Engineer: A phenylalanine on a helix, close to an open strand edge, marks this site on a TOBE domain-containing protein from Nocardioides sp.

The target is: GDRVAVMSAGELQQVATPLELYRRPANLFVAGFIGSPQMNLIEAKPVGGQATIGDYQVPADATALGRASGTVTVGVRPEAWRLAGPAEGGLPVRVTVVEELGSDSYVYGTCDVEGTPSTIIVRVSAKDQVGKGETIHVTTDASEVHVFDTTSGLRLSE

The starting 89-residue minibinder is: DDDDEEDEVFDFPFGLPRMYLIHENRKSGARAAANIQPNRFNGSYVLYSGIRYADGDSDMFIIELATKAEAKAQKKRFKAYAREELAKQ

Predicted starting complex, target first:
């Protein structure tokens, strides 16, 4: 079978099949290099058993958040975001580029992380007709959110 | 150095970035490929490399290095390693 070894600074980070690395990266380094387009990795604050990005409450595993030594980094793959319904809330994303793929598009944009823009990539249906310069709101499900300790880089979620 | 190498693309399985052929055993069809990319999060570099064996299995390596020069040196070491491994195929 296929095997991938990921190394940084002379240290082994993870050895797994490509699918295992994709589904369950062991740390922020692995998460940043598996998948095309890349996983969104966004700093969030664990407050009251929840992770927040600005005013958006990320649906994340509270047990994983409880293991954090401080700030967490949440990982969400571009295809794991969905457009939020009108009453649902969501993470605001200002669209900067739309890359059309046919039935789907990749939306490249920014979200606000405490006054600092952070890049975010979202896969949408072409039917959604998302345009450059538009602000969209996105959300996800807890099962799609990877949680990493920002300081150690290690995976906290299952 | 990396600009002088073959431009032939050789994709490895699921989820890995595109790599470029660096060695082939033409009898068995076994192949080795690599690519150096800057790390999108900092100023380091990442070497992606791998061997597709004659039986279809692959060994792949993703290695972060502090500089482009170090990444090129590591790629050179991988090419030598791959040449030896593919000769066994």

Analyst: That is target F33. The binder's fourth strand pairs with the nearby edge, along target R3, A5 and M7. All structures and outcomes here are computed predictions, with nothing measured in a lab.

Engineer: Is F61N in the binder a favourable change for binding?

Analyst: It is predicted to be neutral, and is not kept. Either side chain only grazes target A5, although the position lies in the pairing strand.

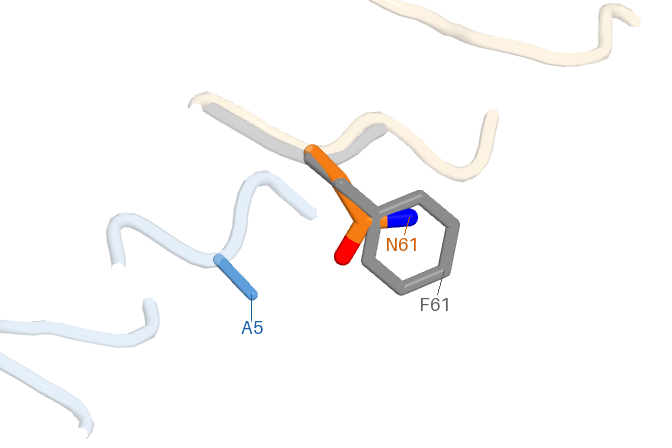
F61N beside target A5, with the old side chain gray, the new one orange and the target blue. Dashes in these pictures mark polar contacts in a single prediction; only those that persist from model to model count as bonds in the text.

Engineer: Is the F10L+P13D+L21I mutant going to bind worse?

Analyst: No, about equally in the prediction, so the starting design stays. Binder positions 10 and 21 have no lasting target contact before or after, and loop position 13 loses only a glancing touch on target P18.

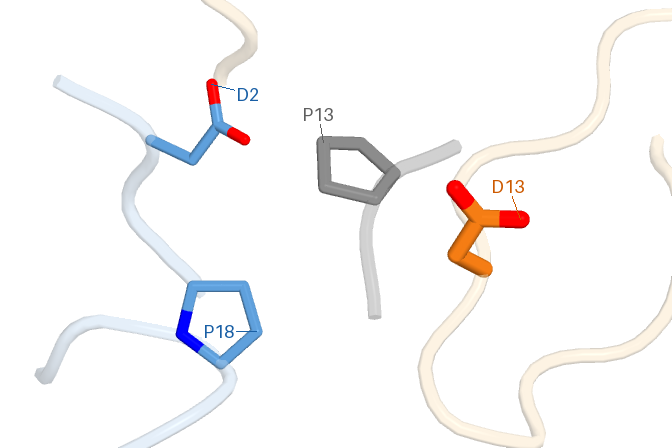
P13D with target D2 and P18.

Engineer: Where does R40N fall: stronger binder, weaker binder or no change?

Analyst: No predicted change, so arginine stays. It lies against target Q38 and hydrogen-bonds to the M39 backbone. Asparagine gives up both, suggesting they are dispensable in this design.

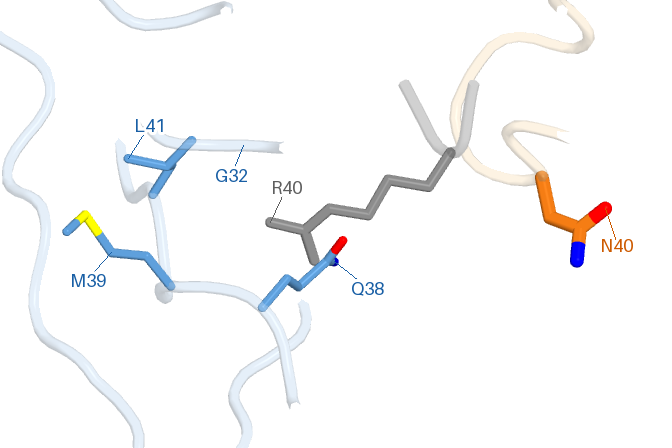
R40N with target G32, Q38, M39 and L41.

Engineer: Does G15L make this a better binder?

Analyst: Yes, it is predicted to, and this becomes the best design so far. The loop keeps its backbone hydrogen bond to target G35, while leucine adds packing against target P18 and Y22, plausibly covering nonpolar surface that glycine cannot. Neighbouring contacts shift too: binder F14 leaves target P18 and L19 and gains a backbone bond to S36.

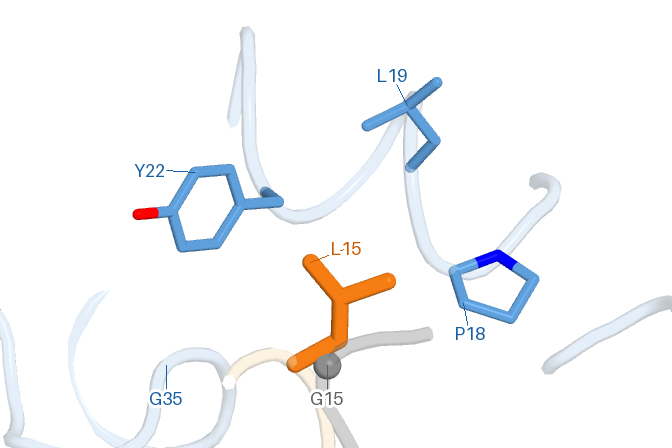
G15L with target P18, L19, Y22 and G35.

Engineer: Does F41Q+M60I+E64Y hold the target more firmly than the best design so far?

Analyst: No, far less firmly as modelled, and it is dropped. Binder F41 rests on target L41, which the polar glutamine hardly reaches. Position 60 keeps its contacts. Tyrosine at 64 trades a hydrogen bond to target S8 for one to the F29 backbone, and packs there too. No single substitution can be assigned the blame.

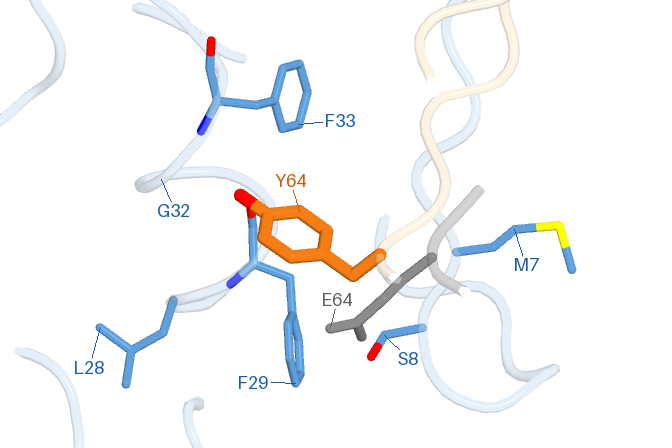
E64Y with target M7, S8, L28, F29, G32 and F33.

Engineer: Should F12M go into affinity maturation?

Analyst: It is optional, as predicted binding seems unaffected, and F12 stays. Methionine preserves this loop's contact with target P18 and loses the one with D2, which binder M60 picks up.

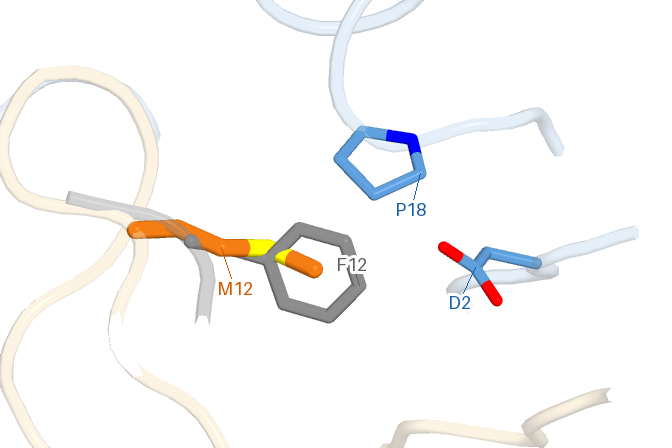
F12M with target D2 and P18.

Engineer: Is R40E favourable for binding?

Analyst: Neither favourable nor harmful, by prediction, and it is not adopted. Both residues merely brush target Q38 in this design, which may be why reversing the charge matters so little.

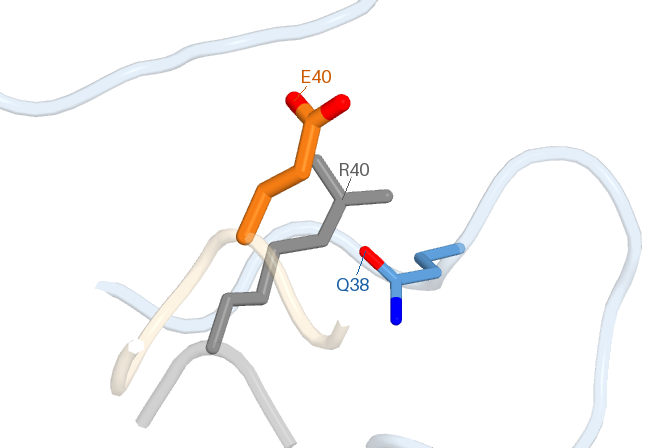
R40E with target Q38.

Engineer: Will the L15K mutant bind worse?

Analyst: No, it is expected to bind about equally, and leucine stays. Lysine lies against target S36, giving up the P18 and Y22 packing and the G35 bond. Binder P13 gains contact with target P18 and L19, so a rearranged loop may compensate.

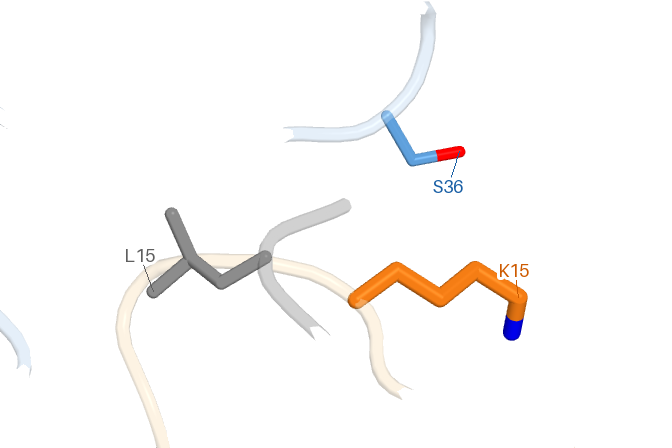
L15K with target S36, the old binder laid onto the new pose.

Engineer: Is F14Y+F41L+Y48F stronger, weaker or unchanged?

Analyst: A far stronger predicted binder, and now the best design so far. Leucine at binder position 41 extends the packing from target L41 to L28 and G32. Binder F48 stays on target F33 without tyrosine's hydrogen bond, and binder Y14 keeps the backbone bond to target S36. Binder L16 also gains target F33 and I34, and binder R40 bonds to the target G32 backbone. Better nonpolar fit is a plausible cause, but the credit belongs to the set.

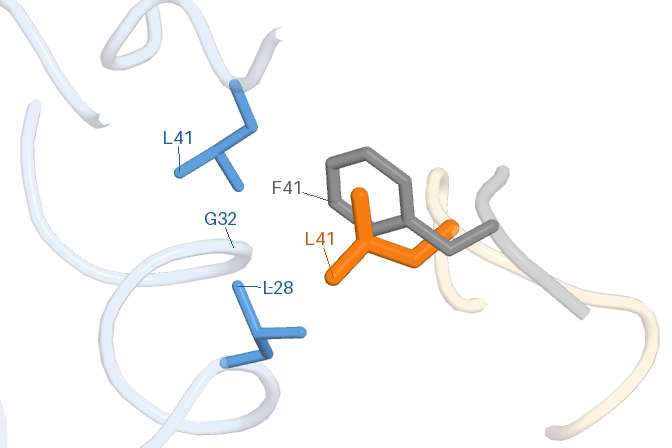
F41L with target L28, G32 and L41.

Engineer: Does L15V+D57E+S58V improve the binder?

Analyst: No, it gives a far worse one in the prediction and is set aside. Valine at 15 keeps leucine's partners. In the pairing strand, positions 57 and 58 both lose hydrogen bonds to target G1, and valine at 58, lacking a hydroxyl, loses the bond to target D2. That end may be loosened, though the substitutions are not separated.

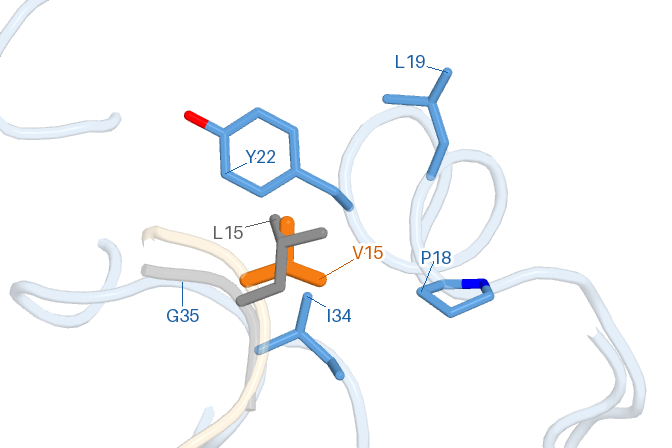
L15V with target P18, L19, Y22, I34 and G35.

Engineer: Does I62Q leave the target more firmly bound?

Analyst: No, far less firmly by prediction, so isoleucine stays. The backbone pairing with target A5 and M7 survives, but the side chain moves from target V4 and F33 to V6 and F29. A polar amide probably suits this greasy patch poorly. Binder L16 also loses target F33 and I34.

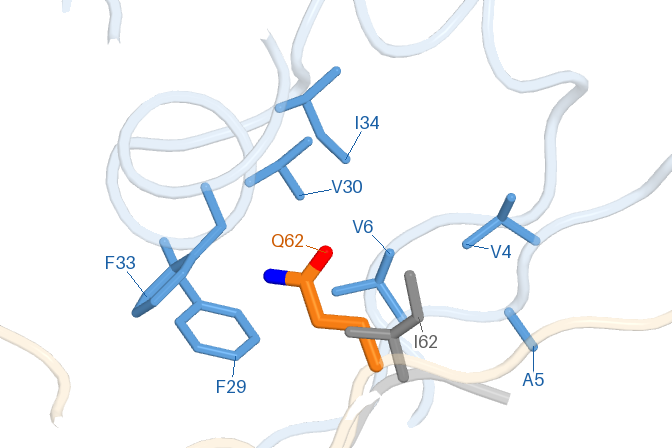
I62Q with target V4, A5, V6, F29, V30, F33 and I34.

Engineer: Does G56S belong in affinity maturation?

Analyst: It is optional, with computed binding unaffected, and is left out. Either residue only skims target D2. The bond from binder R40 to target G32 disappears at no evident cost.

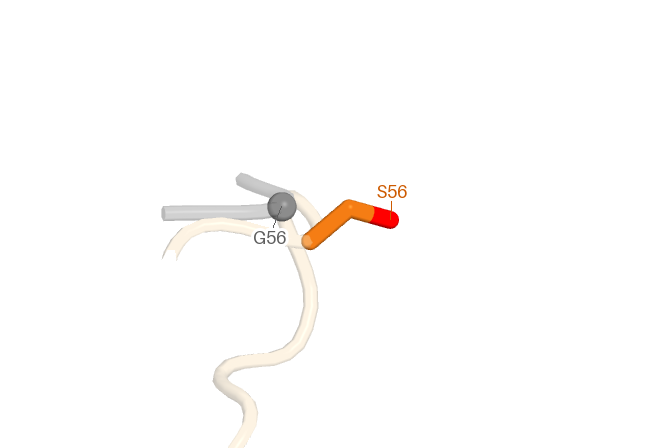
G56S, with no target residue close enough to draw.

Engineer: Is D3E+L15D+F48Y a favourable change?

Analyst: No, it is predicted to be strongly unfavourable, and is discarded. Binder position 3 has no stable contact either way. Aspartate at 15 abandons target P18, Y22 and G35 for S36, and tyrosine at 48 scarcely meets target F33. Charge near nonpolar surface may hurt, but lysine makes a similar switch harmlessly in the earlier design, so the cause remains open.

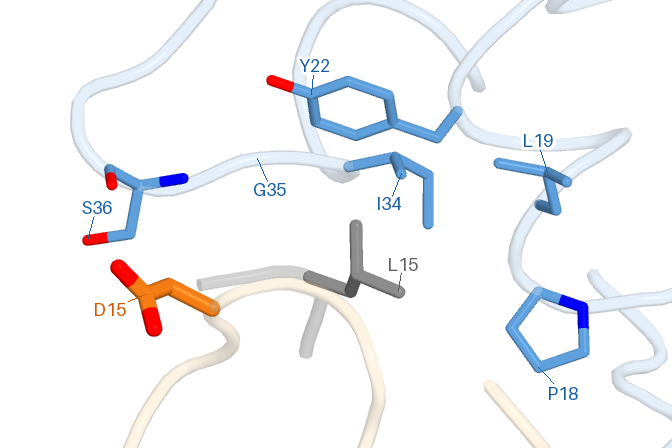
L15D with target P18, L19, Y22, I34, G35 and S36.

Engineer: Is R40L going to bind worse?

Analyst: Yes, far worse as modelled, so arginine remains. Here it hydrogen-bonds to the backbones of target G32 and M39 and lies against G32 and Q38. Leucine does none of this. Binder L16 also loses target F33 and I34, and binder L41 loses target L28. Since asparagine and glutamate are tolerated earlier, arginine seems to matter only in the repacked interface.

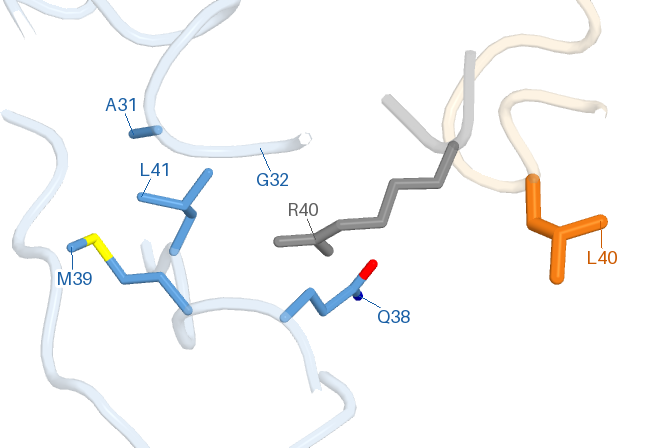
R40L with target A31, G32, Q38, M39 and L41.

Engineer: Which bin takes I62W: stronger, weaker or no change?

Analyst: Weaker, by prediction, and it is not kept. Tryptophan retains target V4 and F33 and adds V6, L21, F29, V30 and I34. Yet binder L16 again loses target F33 and I34, so the bulky ring may win its contacts at a neighbour's expense.

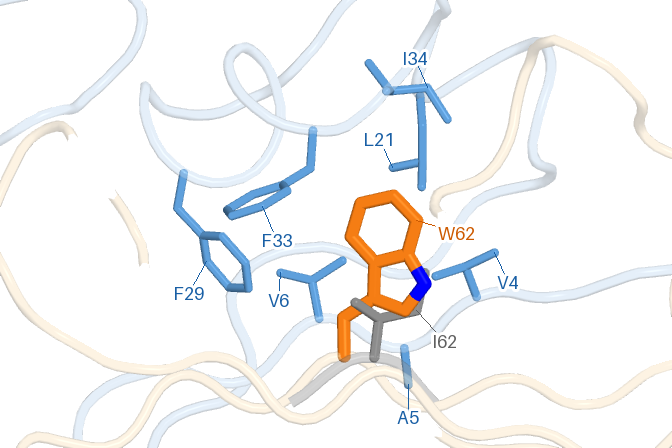
I62W with target V4, A5, V6, L21, F29, F33 and I34.

Engineer: Which design is best overall?

Analyst: The one carrying F14Y+G15L+F41L+Y48F, with a confidently modelled interface and far better predicted binding than the start.

Its sequence is: DDDDEEDEVFDFPYLLPRMYLIHENRKSGARAAANIQPNRLNGSYVLFSGIRYADGDSDMFIIELATKAEAKAQKKRFKAYAREELAKQ

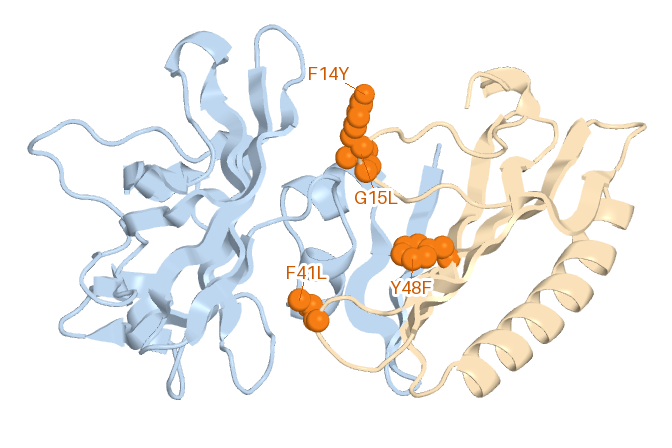
The final complex, with the target pale blue, the binder pale orange and side chains that differ from the start as orange spheres.

Engineer: What does this target want from a binder?

Analyst: The predictions favour a strand paired along target G1 to M7, with hydrogen-bonding side chains at binder positions 57, 58 and 64, though these are changed only in combinations. At 62 they favour a medium-sized nonpolar side chain, isoleucine, over a polar or bulky one.

Around the strand, they favour binder L15 over glycine against target P18 and Y22, with lysine comparable where tried. Binder Y14, L41 and F48 are favoured as a set, with the leucine on target L28, G32 and L41 and the phenylalanine on target F33. In that setting, they favour keeping binder R40 to reach the target backbone, and avoiding substitutions that pull binder L16 off target F33 and I34.